# Changing a minibinder's side chains against a DUF6314 protein

The target was a DUF6314 domain-containing protein from Paracoccaceae: MTRAITDFEGSWQISRSIDDRFGGQKAAFEGTATLIPCQDGSWKWEESGYLTLGEDAPIKATRIYYWRPAPPQIEVFFEDGRPFHSFDPSGADTAAHWCDPDDYRAQYEFKDWPQWQAIWRVKGPLKDYEMISRYTRA

The starting design was a 64-residue minibinder: QPDDADVRVDYMDPERGIVRIRLPDSMYFEVDTSGARNPEEVRAKVERGVPIAVIAARLLPRVR

Predicted complex (target, then binder):
Amino acid sequence: MTRAITDFEGSWQISRSIDDRFGGQKAAFEGTATLIPCQDGSWKWEESGYLTLGEDAPIKATRIYYWRPAPPQIEVFFEDGRPFHSFDPSGADTAAHWCDPDDYRAQYEFKDWPQWQAIWRVKGPLKDYEMISRYTRA
Amino acid sequence: QPDDADVRVDYMDPERGIVRIRLPDSMYFEVDTSGARNPEEVRAKVERGVPIAVIAARLLPRVR
């Protein structure tokens, strides 16, 4: 079964957990994302919600990426156009975005579509965390 | 690695009592400044929010 970038269009609820092994704390994010096409062929992915570090009061946080179709993959860019990673929307793949000194590894899982998740594992000299983002239709 | 020297004010909305701050890689956080009676109290509220935002930014993907 083939999925394309258009299957992600619209609004998503996000439930995200972060296990920060370097700092010895956990974080959570609850919020929404939207994926909306732009006139230039890119698609704007905007996350907005509340981040809680440990037992602290939540802080509102926003993050923006741009997606572009590149069949059989989707390419993801930071807001300023620098490349981030690519993933295959039709299967479970590991995508890696290596930055010296940090190592970023992602696993996307779509078996329960339209529920899906992305697991990021990040290791570097000053980072060691796992981030699990779970998405459901809003 | 972000620190408070990389923090910039993106905009201020005094009617809503919000200051939005920007960190590298287009990360944004809102600091609640409602109840501030003068610019010094606004500054103090923002200064308390910056360390939280810096820690949070370390837990997000970024480019070098």
């Amino acid at each position: 079964m083939t999925r394309a970038i258009t299957d992600f269009e619209g609004s998503w609820q996000i439930s995200r957990s972060i296990d920060d092994r370097f700092g010895g704390q956990k974080a959570a994010f609850e919020g929404t994302a939207t994926l909306i096409p732009c006139q230039d062929g890119s698609w704007k992915w905007e996350e907005s919600g509340y981040l809680t570090l440990g037992e602290d009061a939540p802080i509102k946080a926003t993050r923006i990426y741009y997606w572009r179709p590149a069949p059989p993959q989707i390419e993801v860019f930071f807001e300023d156009g620098r490349p981030f990673h690519s993933f295959d929307p039709s299967g479970a793949d590991t995508a890696a975005h290596w930055c010296d000194p940090d190592d970023y590894r992602a696993q996307y899982e779509f078996k329960d579509w339209p529920q899906w998740q992305a697991i990021w594992r990040v290791k570097g000299p000053l980072k060691d965390y796992e981030m699990i983002s779970r998405y459901t239709r809003a | 690695q972000p620190d408070d020297a990389d923090v910039r004010v993106d905009y201020m909305d005094p009617e809503r009592g919000i200051v939005r701050i920007r960190l590298p890689d287009s990360m944004y956080f809102e600091v609640d400044t409602s109840g501030a009676r003068n610019p010094e109290e606004v500054r103090a509220k923002v200064e308390r929010g910056v360390p939280i935002a810096v820690i949070a930014a370390r837990l997000l993907p970024r480019v070098r």

The site lay mostly on the target's β-strands. The binder's third strand paired with one of them, Y28 and E30 making backbone hydrogen bonds to target T62 and K60. The binder's helix rested against target I18, L53 and I59, and the loop after it reached an aromatic patch that included target F78, F84 and Y104.

All structures and outcomes here were predicted by computer, and none was measured.

## Candidate 1: I55T

Binder I55, in the helix, lay against target L53. When it became threonine, computed binding went up.

T55 still touched L53, so the contacts did not explain the gain. Possibly a smaller, more polar side chain suited this spot. The change was carried forward.

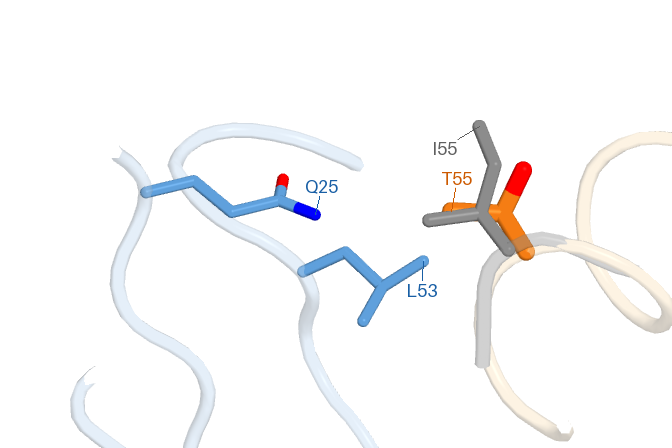
I55T, with the old side chain in gray, the new one in orange, and target Q25 and L53 in blue. Here and below, any dashes link polar atoms that lie close in one sampled model; a bond that most other predictions lack is treated as absent in the text.

## Candidate 2: F29Y and L59H

On the binder's pairing strand, F29 covered target I59 and A61, while L59 in the helix met target I18, D20 and Y129. Together, the changes were expected to reduce affinity relative to the best design so far, and they were dropped.

Y29 kept the same partners. H59 formed a hydrogen bond to D20 and stayed against I18, but lost Y129. Placing polar groups against nonpolar surface may have cost more than the new bond returned, though either change could have been responsible.

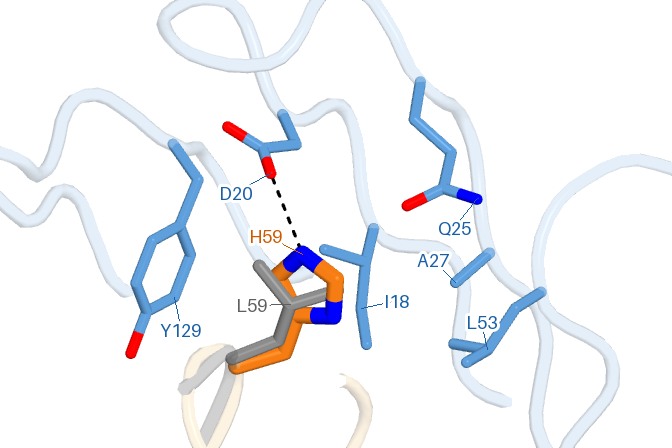
L59H among target residues including I18, D20 and Y129.

## Candidate 3: Y28S and P61W

Binder Y28 paired with the backbone of target T62. In the binder's loop, P61 sat against target F84 and Y104, its backbone hydrogen-bonded to target R63. Computed binding went down, so neither change was kept.

S28 preserved the strand pairing. W61 gave up proline's packing and made backbone hydrogen bonds to target Y104 and K127 instead, suggesting that the loop had rearranged around the bulky ring. Losing the tyrosine may also have mattered.

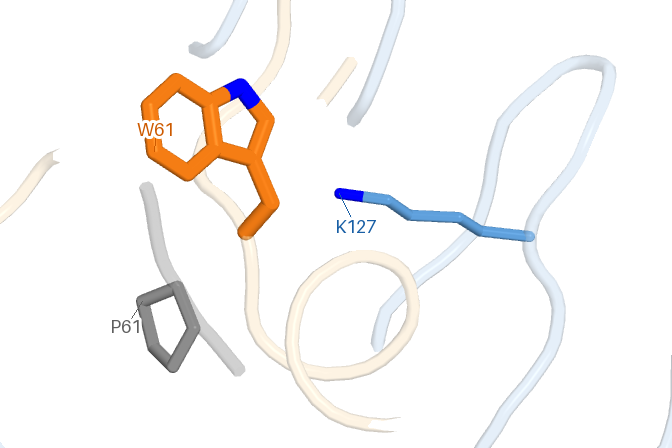
P61W near target K127, with the old binder laid onto the new pose.

## Candidate 4: Q1M and F29W

Q1, at the binder's N-terminus, only grazed target L126 and K127, whereas F29 lay on target I59 and A61. This pair was expected to reduce affinity greatly and was discarded.

The binder could no longer be placed reliably on the target. Tryptophan may have been too large for the space beside the paired strands, but its effect could not be separated from that of Q1M.

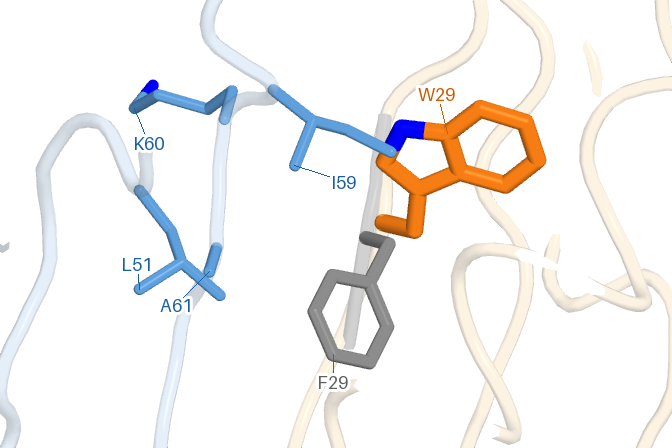
F29W laid onto the earlier design's pose, beside target L51, I59, K60 and A61.

## Candidate 5: Y28I and P61I

Isoleucine replaced both binder Y28, the strand partner of target T62, and binder P61, which contacted target R63, F84 and Y104. Computed binding fell sharply, and the best design so far stood.

No dependable bound arrangement emerged. Isoleucine is hydrophobic but offers neither tyrosine's flat ring nor proline's backbone restraint, so shape may have mattered at one or both positions.

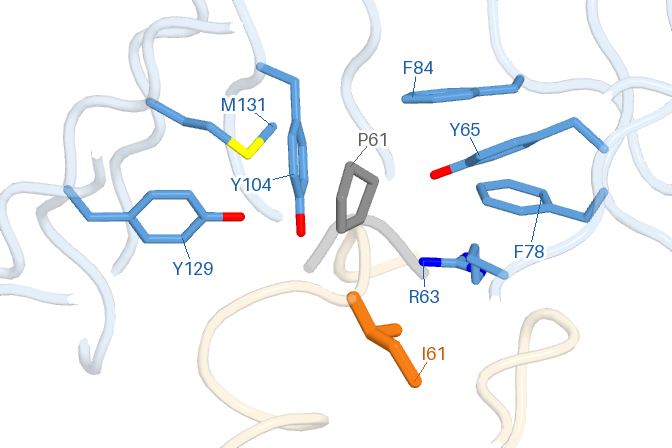
P61I laid onto the earlier design's pose, with target residues including R63, F84 and Y104.

## Candidate 6: Y28P and R62E

Binder Y28 bonded to target T62 through its backbone, and binder R62, in the loop, sat near the similarly charged target K127. A large drop in computed binding ruled out this pair.

The modelled complex was too uncertain to give contacts. Reversing the charge could in principle have eased repulsion, but proline lacks the amide hydrogen used in strand pairing and probably disrupted the strand.

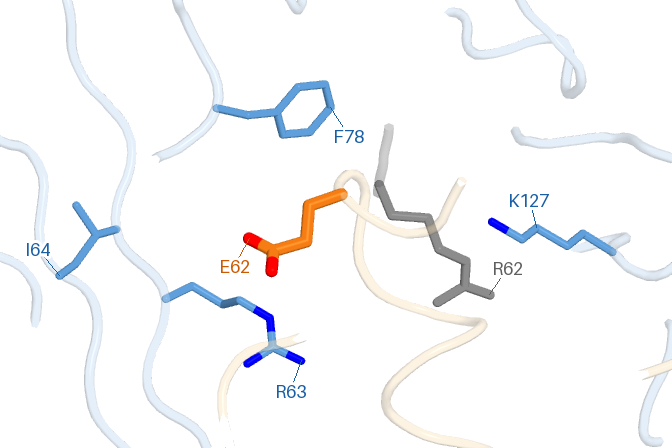
R62E with target R63, I64, F78 and K127.

## Candidate 7: E30L

Binder E30 paired with the backbone of target K60, lay against its side chain and formed a salt bridge with it. Leucine here was expected to reduce affinity and was not retained.

L30 maintained the backbone bond and the packing but could not form the salt bridge. The likely cost was the loss of a negative charge beside the lysine.

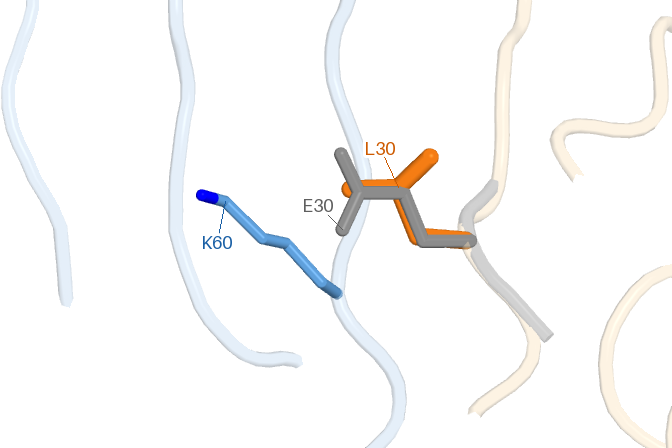
E30L beside target K60.

## Candidate 8: F29N

This time binder F29, which covered target I59 and A61, was changed alone. With asparagine, computed binding went down steeply, so phenylalanine stayed.

The prediction settled on no trustworthy placement. A small polar amide would cover those nonpolar residues poorly, which suggested that the phenyl ring helped hold the paired strands together.

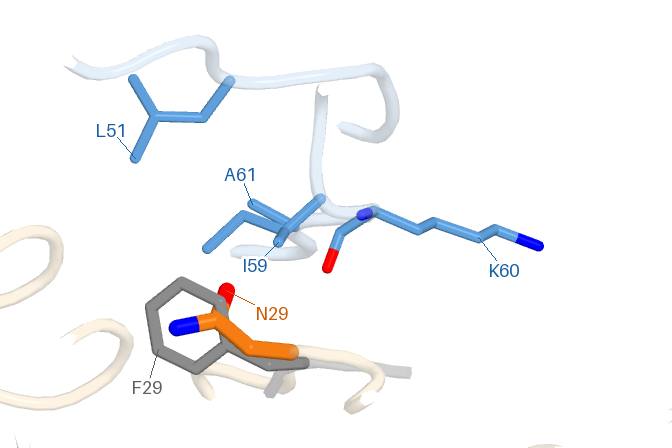
F29N with target L51, I59, K60 and A61.

## Candidate 9: M27I and L60F

M27, on the binder's pairing strand, leaned on target R63. Binder L60, just past the helix, only brushed target R63, Y104 and Y129. Computed binding went up by a wide margin.

I27 remained against R63, while F60 found new packing on target L51 and A61. Binder R62 gained a backbone hydrogen bond to target Y104, although T55 left target L53. The ring plausibly filled an underused hydrophobic patch, and β-branched isoleucine may have steadied the strand. Neither was tested alone, and both joined I55T in the best design so far.

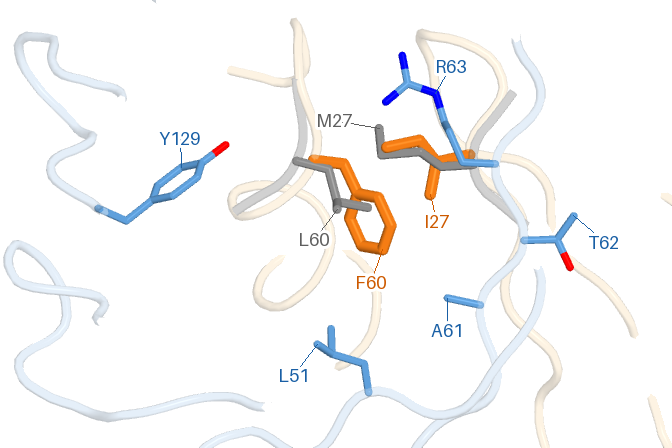
L60F and M27I with target L51, A61, T62, R63 and Y129.

## Candidate 10: L59P

At the end of the binder's helix, L59 touched target I18, D20 and Y129. Proline was expected to reduce affinity substantially and was rejected.

P59 kept I18 and Y129, even adding a backbone hydrogen bond to the latter, but lost D20. Proline probably distorted the last helical turn, which leads into the contacting loop.

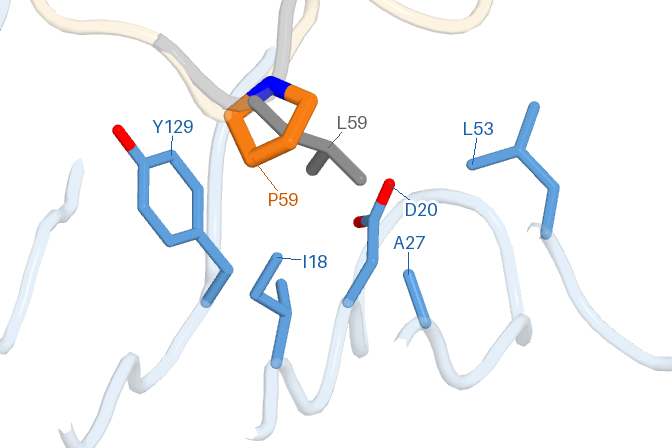
L59P among target residues including I18, D20 and Y129.

## Candidate 11: P61Y and R64I

Binder P61 bonded to target R63 and nestled against target F84 and Y104. The binder's terminal R64 made only glancing contact with target D100 and K127. Computed binding went far down, and both changes were set aside.

The binder shifted, and neither new residue made much contact. Binder L59 lost target I18 and Y129, and R62 lost its bond to target Y104. As with the earlier replacements of P61, removing proline may have unsettled the loop, though a second change again clouded the cause.

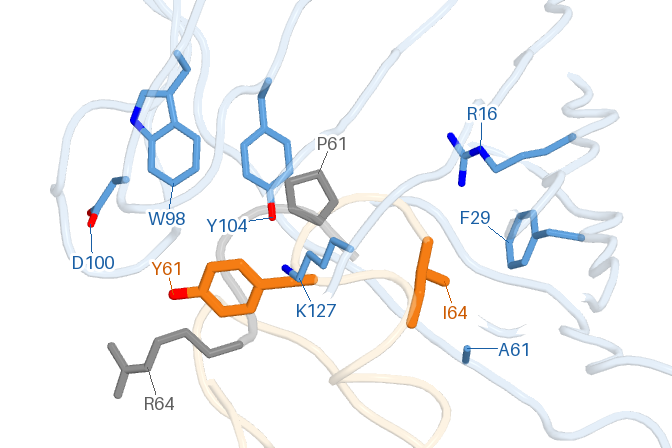
P61Y and R64I with target residues including R16, D100, Y104 and K127.

## Candidate 12: E30D

In the best design so far, binder E30 still paired with and lay against target K60, although the salt bridge was no longer evident. Shortening it to aspartate left computed binding about the same, and E30 was retained.

D30 made the same contacts. Taken with E30L, this suggested that a negative charge near K60 mattered more than side-chain length.

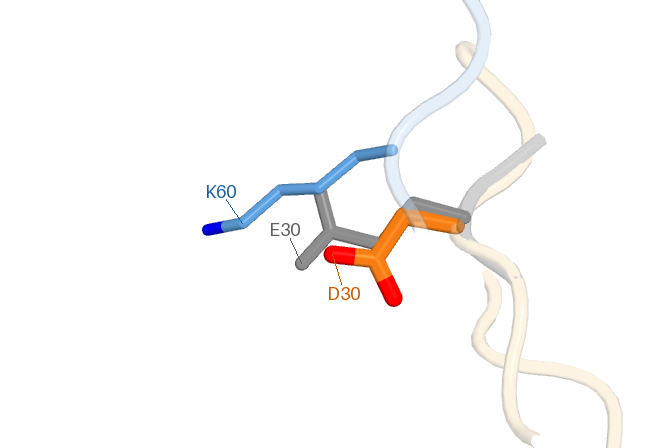
E30D beside target K60.

## Candidate 13: L59V

Valine replaced binder L59, the helix residue facing target I18, D20 and Y129. This change was expected to enhance affinity, and it was carried forward.

V59 held on to I18 and D20 and exchanged Y129 for target L51, while binder R62 gained packing on target W98. A compact nonpolar side chain may have let the helix end and loop settle more snugly, without histidine's polarity or proline's backbone strain.

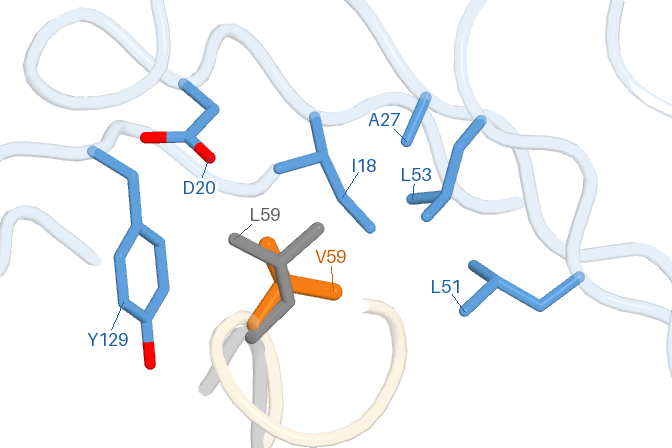
L59V among target residues including I18, D20, L51 and Y129.

## Candidate 14: Y28H and F60Q

Besides its backbone pairing, binder Y28 now lay against target T62 and E79 and hydrogen-bonded to E79. Binder F60 covered target L51, A61 and R63. Replacing both sent computed binding down sharply, and neither change survived.

H28 kept only the backbone pairing, Q60 scarcely reached the target, and binder V59 lost target L51. The loss of aromatic packing at one or both positions was the likely cause.

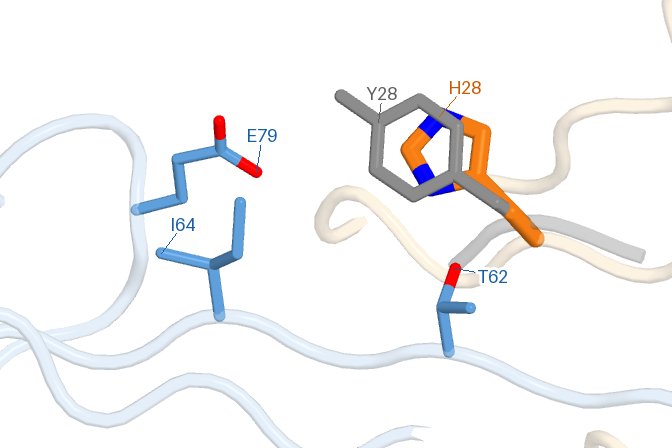
Y28H with target T62, I64 and E79.

## Candidate 15: A57V

A57, in the binder's helix, had no consistent contact with the target. Computed binding went down with valine, so alanine remained.

V57 made no steady contact either, but the loop's contacts changed. Binder R62 lost target F78 and a salt bridge to target D80, while P61 and V63 gained some packing. The extra bulk may have acted indirectly by nudging the helix and loop.

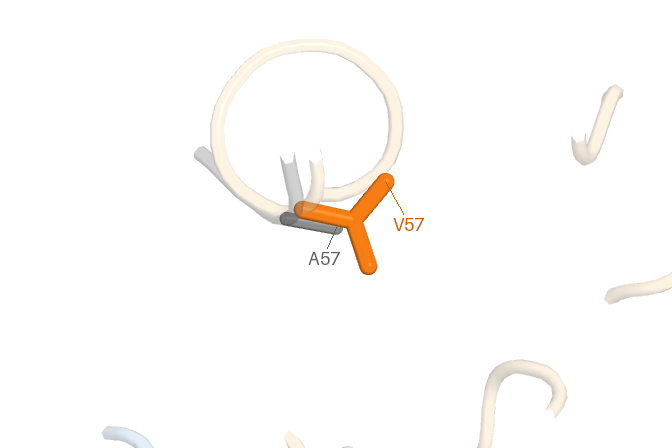
A57V, with no target residue close enough to be drawn.

## Candidate 16: P51R

Binder P51, earlier in the helix, also lacked a lasting target contact. Arginine was expected to reduce affinity and was not adopted.

R51 found no steady partner, although binder A56 gained contact with target L53. The contacts did not account for the decline.

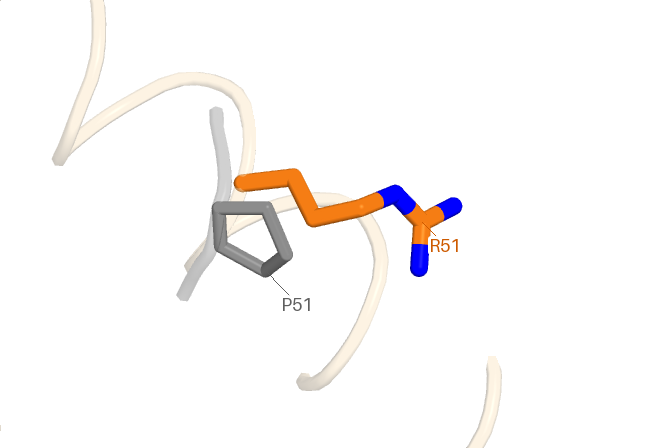
P51R, with no target residue near enough to appear.

## The final design

The best design overall was candidate 13, which carried M27I, I55T, L59V and L60F: QPDDADVRVDYMDPERGIVRIRLPDSIYFEVDTSGARNPEEVRAKVERGVPIAVTAARVFPRVR

Its computed binding was far above that of the starting design, and its interface was predicted with confidence.

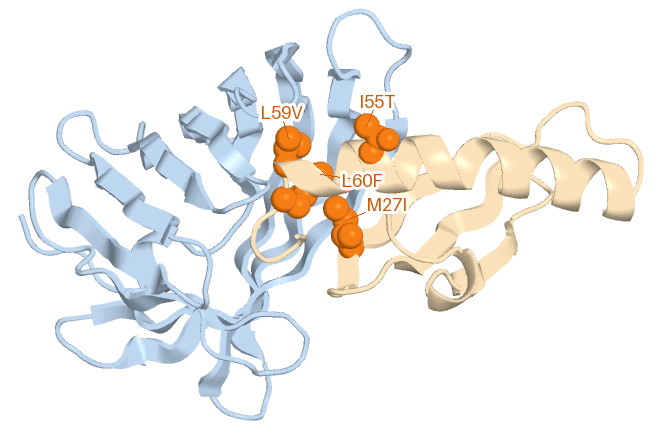
The final complex, with the target in pale blue, the binder in pale orange, and side chains that differ from the start as orange spheres.

## What this target wants from a binder

The predictions favored a binder strand paired with target K60 and T62. Along it, they preferred tyrosine at binder position 28 to reach target E79, phenylalanine at 29 over target I59 and A61, and either acidic residue at 30 beside target K60. Isoleucine at 27, against target R63, was favored jointly with phenylalanine at 60, on target L51 and A61.

In the binder's helix and loop, the predictions favored threonine at 55, a compact valine at 59 against target I18, D20 and L51, and proline at 61 beside target R63 and F84. Binder R62 added contacts with target F78, D80, W98 and Y104. Support for positions 27, 28, 60, 61 and 62 came only from paired changes, so it was less certain.

The predictions disfavored proline at 59, a small polar residue at 29 and leucine in place of the acid at 30, as well as every pair that replaced Y28, F29, F60 or P61. They also disfavored A57V and P51R, a reminder that residues with no steady target contact are not necessarily free to change.